The target is a response regulatory domain-containing protein, with this sequence: MVGSRPMEILLVDDSRGDARLVKEALREEAPLDTLHHVIDGVEAMAFLHRNGAYADKPRPDIVLLDLNMPKMDGREVLRAIKSDPSLKTIPVVTLTTSTQREDVDYCYSTGVNAFISKPVNLDDFIHTVRQFKQFWLSVATLPHPHAA

The starting antibody Fv, numbered sequentially along each chain: VH: EVQLQESGPSLVKPSQTLSLTCSVTGDSISIYYWSWIRKFPGNKLEYMGYIGEFGRTDYHPSLKSRISITRDTSKNQYYLQLNSVTTEDTATYYCASDDSGVWGAGTTVTVSS VL: DIVLTQSPATLSVTPGDSVSLSCRASQSVDIHLHWYQQKSHESPRLLIKYLSYRVSGIPSRFSGSGSGTDFTLSINSVETEDFGMYFCQQSKENILTFGGGTKLEIK

Computed backbone of the complex, before any changes:
């Protein structure tokens, strides 16, 4: 299995409830991975640039991104990441309530690495997060983050 | 196997500040969400607030003007400070891991002269 | 603010009876509804998470059901160790709320 090193995941989602589900699904396997949760796009960008309270936080290996959020929504976060030379190599995968074709087309044209819609029931949600983990954190080889 | 333990005074005078400590083992408080919850005489539970990722806090609207939740990640402890207490703040105070649903044993705090 | 209303407030039963405890939310909490038990002089213990997912170590006589705004905790064949308080809790919003509780007591 390639890429078995501990991973740093940034979850950008305004829902503590959904973030708790993601953590639950990831926790059931015995990974060394760390899930960092920020609640909007402003916090996401501060985390990625290591500003303020995030100065000592690691560069994430991957971003799991909700689109519909207050302040700075996920579409804006995606664009900001993919247009910044220092950030654009970080894989971005959506996990969003949107099922709209317009959002899918926009995200891929902007450079998203995968578009995943949130399932509406518990079993499907858990299964989806486990599939995300299996592919992106175990099968795929991701860029190694540099120490700050 | 996360475990939480509350500590602090059992008696506080009106108008003073209630200060409690939660000591956590089995998980790091630098991730996930960690809360304070109180149970009034009569069995009503009130979620007071939390501290979570990166020290982010939020509080019950009725407490916002007088509550503070802080942490010391090097000691793996987080703290409750409730200012200007009255007899209506008499309760059993619990710290809890929101993500695992595990609670401390609770500490009963009486506010009286 | 999501208000959780539990009924009945008290339920007096004989061991062996099967019971249902109701929790109603003032607005949809989707799947973010959990059940806690608190026995006398103990801290609350999580029984059921996310509507119906029983926590490891919880007896199979406990089950949860419901959707959206109406939720039920069922106890099939109550045992003497089950007497105590039962609370529902929502985690849809970032400030969590609890129901007023149902006291399960011996008849």

Nothing here is measured in the lab; the structures and binding effects are all computational predictions.

We begin with alanine in place of light-chain Asn94, a CDR-L3 residue that rests against the target's Arg16 and hydrogen-bonds with it. Honestly, the alanine mutant looks like a big step backward in predicted binding. It has no reliable pose, but a methyl group cannot hydrogen-bond, so losing the amide is the likely cost. The starting design remains our template.

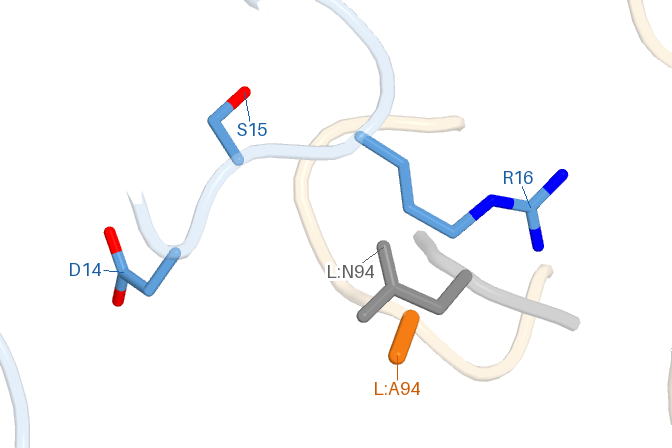
Alanine replaces light-chain Asn94 near target Asp14, Ser15 and Arg16, with the old side chain gray, the new one orange and the target blue. Dashes in these pictures mark polar contacts in a single prediction; the text counts only contacts that most of the models share.

The next step puts arginine in place of heavy-chain Tyr32, which leans on target Lys23, and tyrosine in place of heavy-chain Asp98, which salt-bridges target Arg16 and makes a backbone hydrogen bond to Arg20. In the presence of both, predicted binding appears sharply diminished, and the template stands. The pose is uncertain and the mutations can't be judged separately, though adding a positive charge and removing a negative one probably suits this basic patch poorly.

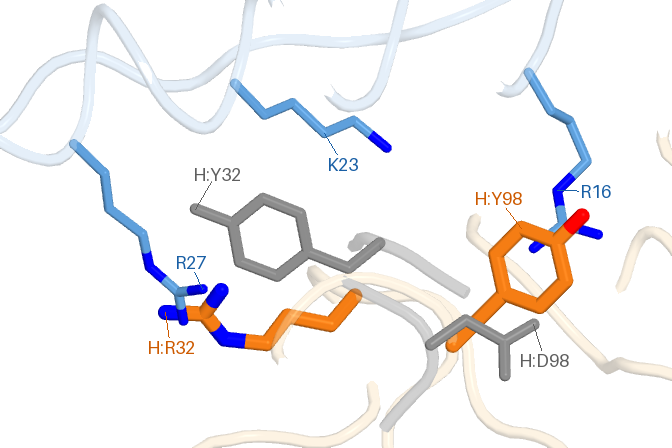
Heavy-chain Arg32 and Tyr98, laid onto the earlier design's pose, with target Arg16, Lys23 and Arg27.

Heavy-chain Ser100, in CDR-H3, has no consistent contact with the target. If we introduce aspartate there, what we see is steady predicted binding, so the template is unchanged. The aspartate does form a salt bridge with target Arg27, but the pairing may barely repay the cost of pulling both charges away from water.

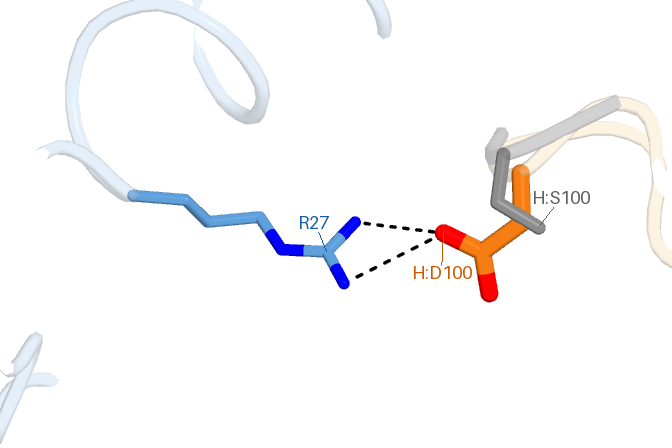
Aspartate replaces heavy-chain Ser100 beside target Arg27.

Now comes leucine in place of light-chain Tyr50, whose CDR-L2 ring lies against target Arg20, Leu21 and Leu122. The thing to know about this leucine is that it weakens the modelled interaction, and we keep the tyrosine. No trustworthy pose emerges. Leucine is hydrophobic too, but perhaps lacks the reach and flat face this surface calls for.

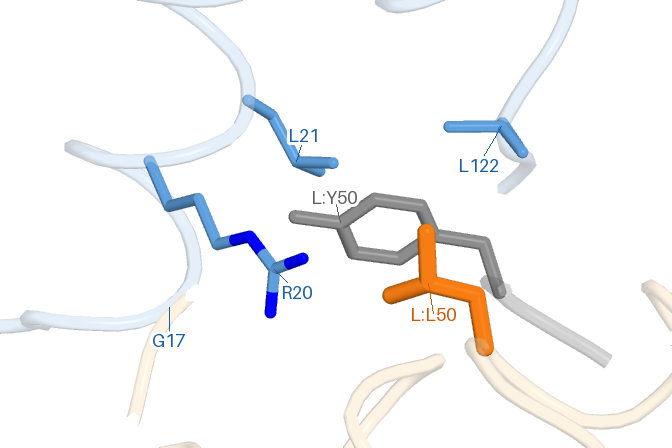
Leucine replaces light-chain Tyr50 near target Gly17, Arg20, Leu21 and Leu122.

Back at light-chain Asn94, the hydrogen-bonding partner of target Arg16, we try tyrosine. The mutant looks like a step backward in the predictions, though a smaller one than alanine, and is set aside. Its placement is unresolved; plausibly a long ring cannot reproduce the amide's close bond to the target backbone.

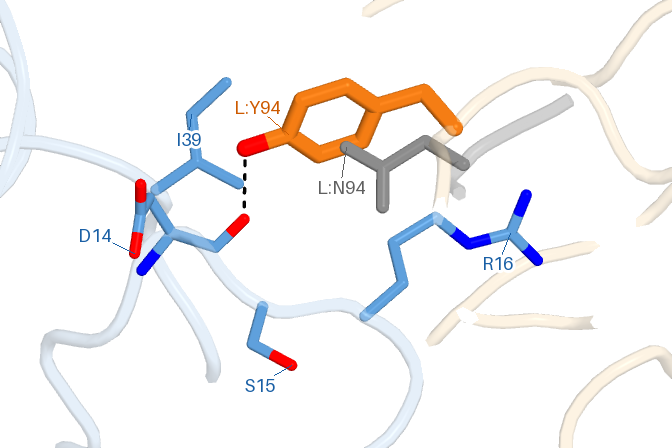
Tyrosine replaces light-chain Asn94 near target Asp14, Ser15, Arg16 and Ile39.

Light-chain Ser91, in CDR-L3, only grazes target Gly17 and Arg20. With valine in its place, computed binding appears diminished, so serine stays. There is no dependable pose, and such faint original contacts don't explain the loss.

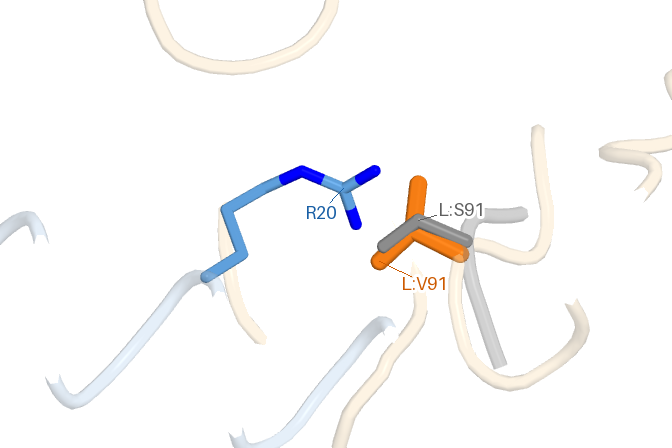
Valine replaces light-chain Ser91 near target Arg20.

Heavy-chain Tyr33, in CDR-H1, presses against target Arg16 and hydrogen-bonds to target His37. If we introduce isoleucine, we see much looser predicted binding, and the template holds. The model cannot settle on a pose, but isoleucine offers neither a ring for the arginine nor a hydroxyl for the histidine, which likely matters.

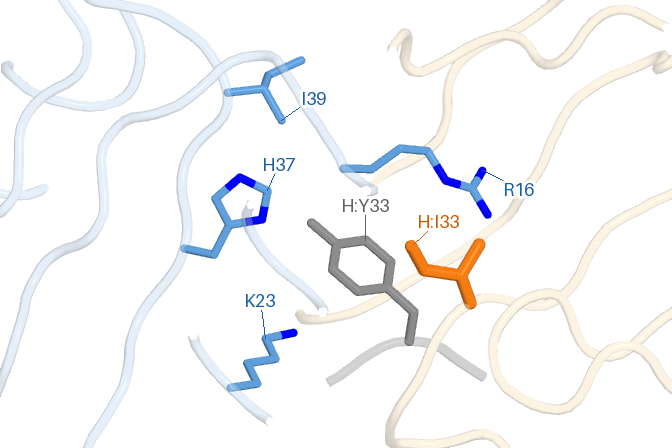
Isoleucine replaces heavy-chain Tyr33 near target Arg16, Lys23, His37 and Ile39.

Next is glutamate in place of heavy-chain Asp98, the CDR-H3 acid paired with target Arg16. The thing to know about glutamate is that it strengthens the predicted interaction, making this the new template.

The Arg16 salt bridge and the backbone bond to target Arg20 both survive, while the neighbors shift. Heavy-chain Tyr32 gains packing and a hydrogen bond with Arg20, and heavy-chain Glu53 trades its salt bridge to target Lys23 for a hydrogen bond to target His36. Light-chain Ile31 loses touch with target Leu21. The extra methylene may let the antibody settle better while keeping its charge pair.

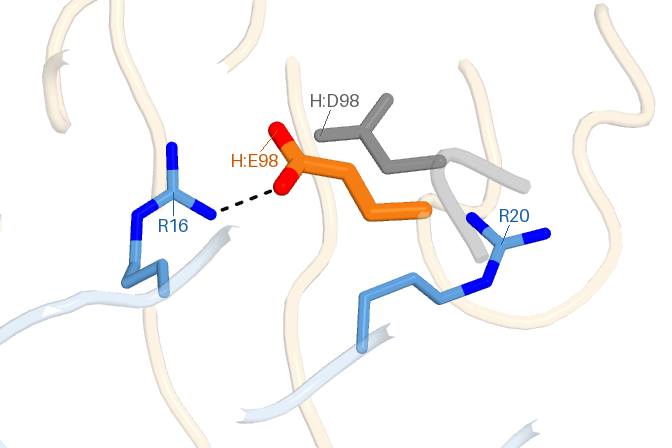
Glutamate replaces heavy-chain Asp98 beside target Arg16 and Arg20.

In this template, light-chain Asn94 hydrogen-bonds to the backbone of target Asp14 and Arg16, and we put aspartate in its place. Honestly, the mutant looks like a predicted setback, so asparagine stays. Aspartate gains a salt bridge with Arg16 but cannot donate hydrogen bonds as the amide does. Heavy-chain contacts with target Arg20 also slip, as does the bond from light-chain His32 to target Asp18. In this setting, the losses seem to outweigh the new charge pair and some added contacts from CDR-H1.

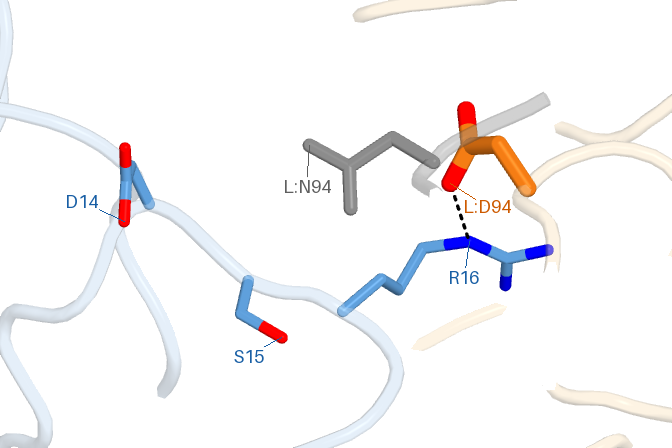
Aspartate replaces light-chain Asn94 near target Asp14, Ser15 and Arg16.

Heavy-chain Tyr32 now lies against target Arg20 and Lys23 and hydrogen-bonds to the Arg20 backbone. In the presence of tryptophan here, predicted binding appears enhanced, and this becomes the template. The hydrogen bond goes, but the larger ring keeps both neighbors and reaches target Ala19, Leu35 and His37. Covering this nook between helix and strand probably accounts for the gain.

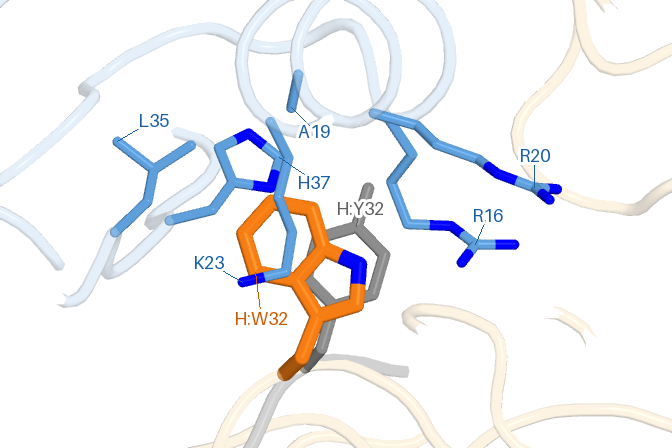
Tryptophan replaces heavy-chain Tyr32 among target Arg16, Ala19, Arg20, Lys23, Leu35 and His37.

Heavy-chain Glu53, in CDR-H2, currently hydrogen-bonds to target His36 and salt-bridges target Lys57. If we introduce histidine, the model shows looser binding, so glutamate is retained. The histidine merely brushes target His36 and His37, and heavy-chain Arg56 ends up near the like-charged target Lys71. Losing the acid's polar partnerships is the likeliest cause.

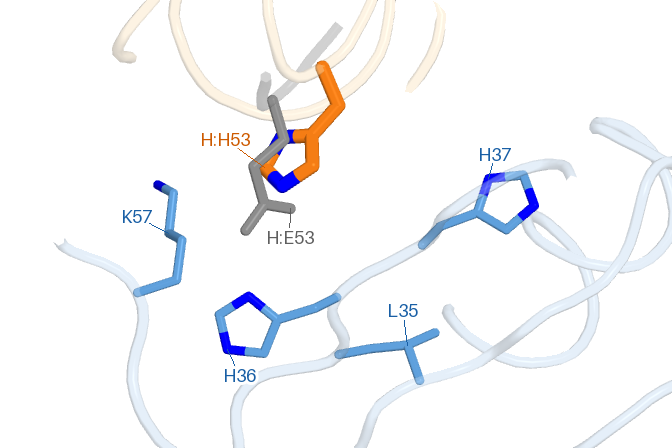
Histidine replaces heavy-chain Glu53 near target Leu35, His36, His37 and Lys57.

Then comes lysine in place of heavy-chain Tyr50, another ring resting on target Arg16. The thing to know about lysine is that it greatly weakens the predicted interaction, and we drop it. No convincing pose results, but swapping an aromatic face for a positive charge beside an arginine would be expected to repel it.

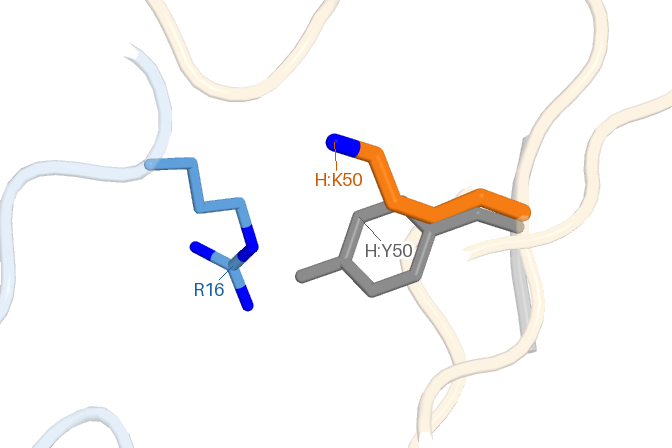
Lysine replaces heavy-chain Tyr50 beside target Arg16.

The following step puts arginine in place of heavy-chain Ser30, which just skims target Lys57. This mutant looks like a wash in the predictions, and the template keeps serine. Arginine finds a salt bridge with target Asp56 but also sits near the positive Lys57, so attraction and repulsion may cancel.

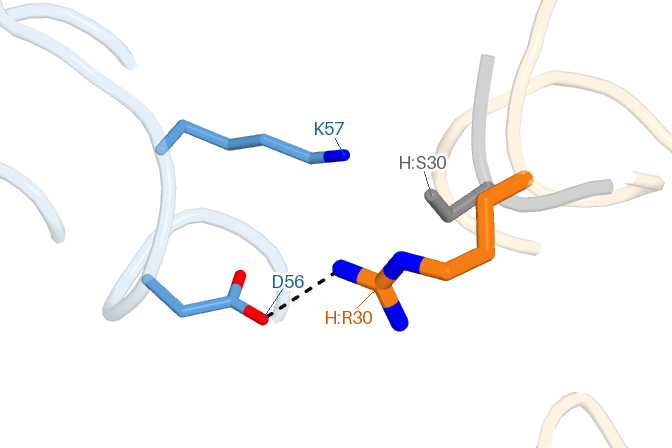
Arginine replaces heavy-chain Ser30 near target Asp56 and Lys57.

We next combine asparagine in place of heavy-chain Tyr33, which contacts target Arg16 and His37, with aspartate in place of heavy-chain Glu53, the partner of target His36 and Lys57. With both present, modelled binding appears greatly diminished, and neither is kept. The pose is unreliable and the blame can't be divided. Losing the ring echoes the isoleucine result, while the shorter acid might also fall short of its partners.

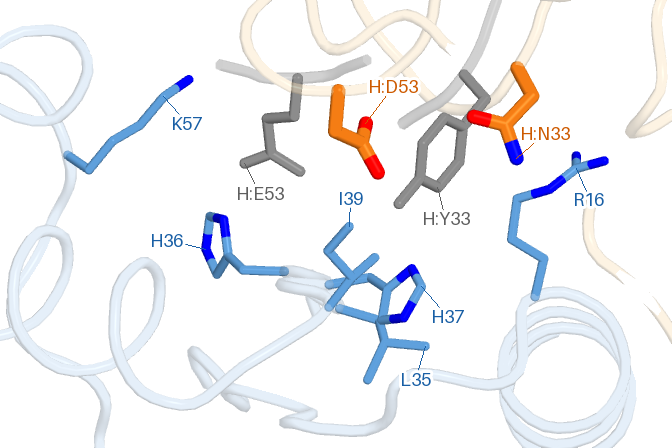
Heavy-chain Asn33 and Asp53 near target Arg16, Leu35, His36, His37, Ile39 and Lys57.

Heavy-chain Arg56 lies against target Ile39 and salt-bridges target Glu43, while heavy-chain Gly101 hardly meets target Arg20. If we introduce tryptophan at 56 and glutamine at 101, we see looser predicted binding, and the template stays put.

Tryptophan loses the salt bridge and only grazes target Glu43 and Tyr54. Glutamine hydrogen-bonds to target Glu24 and leans on target Arg27, and the light chain gains some packing, but hydrogen bonds to target Arg16, Asp18 and Arg20 disappear. The lost polar contacts may dominate, though neither mutation is tested alone.

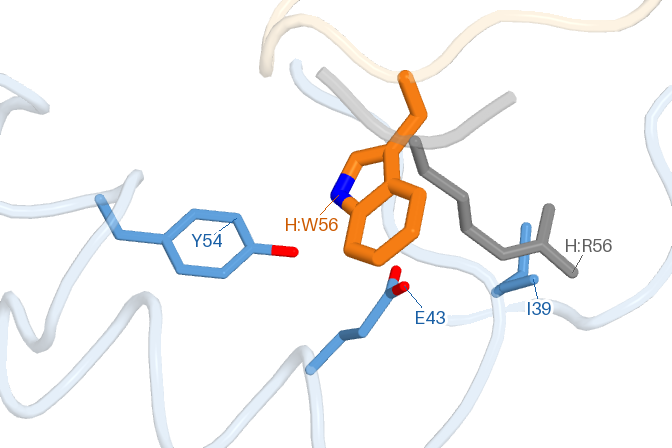
Tryptophan replaces heavy-chain Arg56 near target Ile39, Glu43 and Tyr54.

Now we put phenylalanine in place of light-chain Ile31, a CDR-L1 residue touching target Leu122, and aspartate in place of light-chain Asn94, which still bonds to the backbone of target Asp14 and Arg16. The thing to know about this pair is that it strengthens the predicted interaction, so both join the template.

Phenylalanine spreads across target Leu21, Asn121 and Leu122. Aspartate again trades the amide's bonds for a salt bridge to Arg16, and light-chain His32 again lets go of target Asp18, but heavy-chain Glu98 now salt-bridges target Arg20 as well. Since aspartate alone fared worse, it is tempting to credit the ring's wider hydrophobic contact. However, that test preceded heavy-chain Trp32, and phenylalanine is never tried alone, so the gain belongs to the pair.

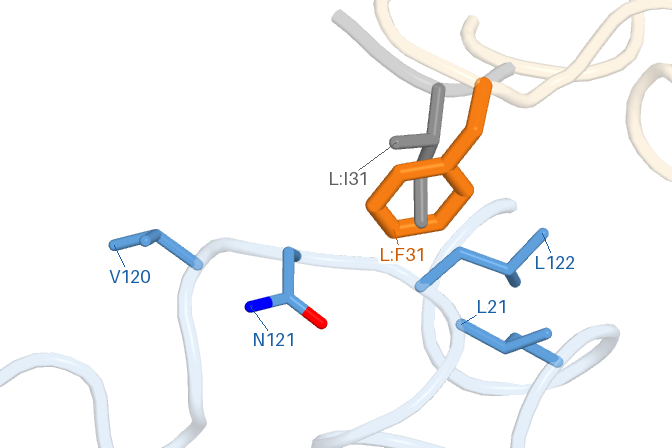
Phenylalanine replaces light-chain Ile31 near target Leu21, Val120, Asn121 and Leu122.

That makes the best design overall, with heavy-chain Trp32 and Glu98 and light-chain Phe31 and Asp94. It has a confidently modelled interface and is predicted to bind far better than the start: VH: EVQLQESGPSLVKPSQTLSLTCSVTGDSISIWYWSWIRKFPGNKLEYMGYIGEFGRTDYHPSLKSRISITRDTSKNQYYLQLNSVTTEDTATYYCASEDSGVWGAGTTVTVSS VL: DIVLTQSPATLSVTPGDSVSLSCRASQSVDFHLHWYQQKSHESPRLLIKYLSYRVSGIPSRFSGSGSGTDFTLSINSVETEDFGMYFCQQSKEDILTFGGGTKLEIK

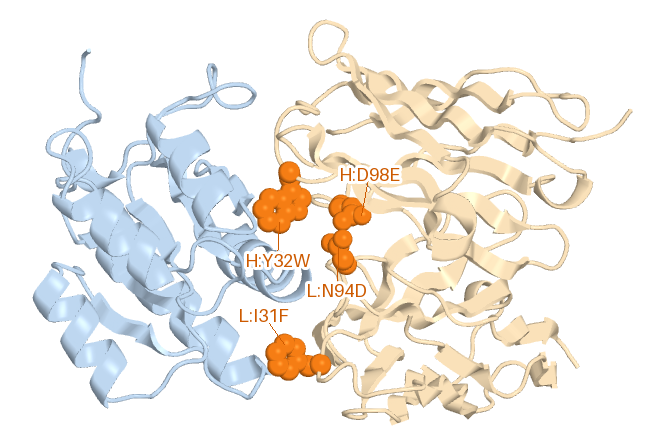
The final complex, with the target pale blue, the antibody pale orange and the side chains that differ from the start as orange spheres.

So what does this target want? Around its Arg16, the predictions favor rings at heavy-chain 33 and 50 and a glutamate at heavy-chain 98, which can also reach target Arg20. Light-chain 94 does best with a short polar side chain: asparagine, or aspartate in the company of light-chain Phe31 and heavy-chain Trp32.

The predictions also favor broad aromatics on the hydrophobic patches, with heavy-chain Trp32 between target Ala19 and Leu35, and light-chain Phe31 and Tyr50 over target Leu21 and Leu122. Heavy-chain Glu53 and Arg56 are worth keeping as charge partners for target Lys57 and Glu43. Heavy-chain Phe54, against target Val38, Phe47 and Tyr54, and heavy-chain Asp99, paired with target Lys23 and Arg27, also carry the modelled interface, though neither is varied here.

On this computed evidence, avoid giving up interface rings, placing positive charge near target Arg16, or replacing light-chain Ser91 with valine. Extra salt bridges from heavy-chain 30 or 100 bring no predicted gain.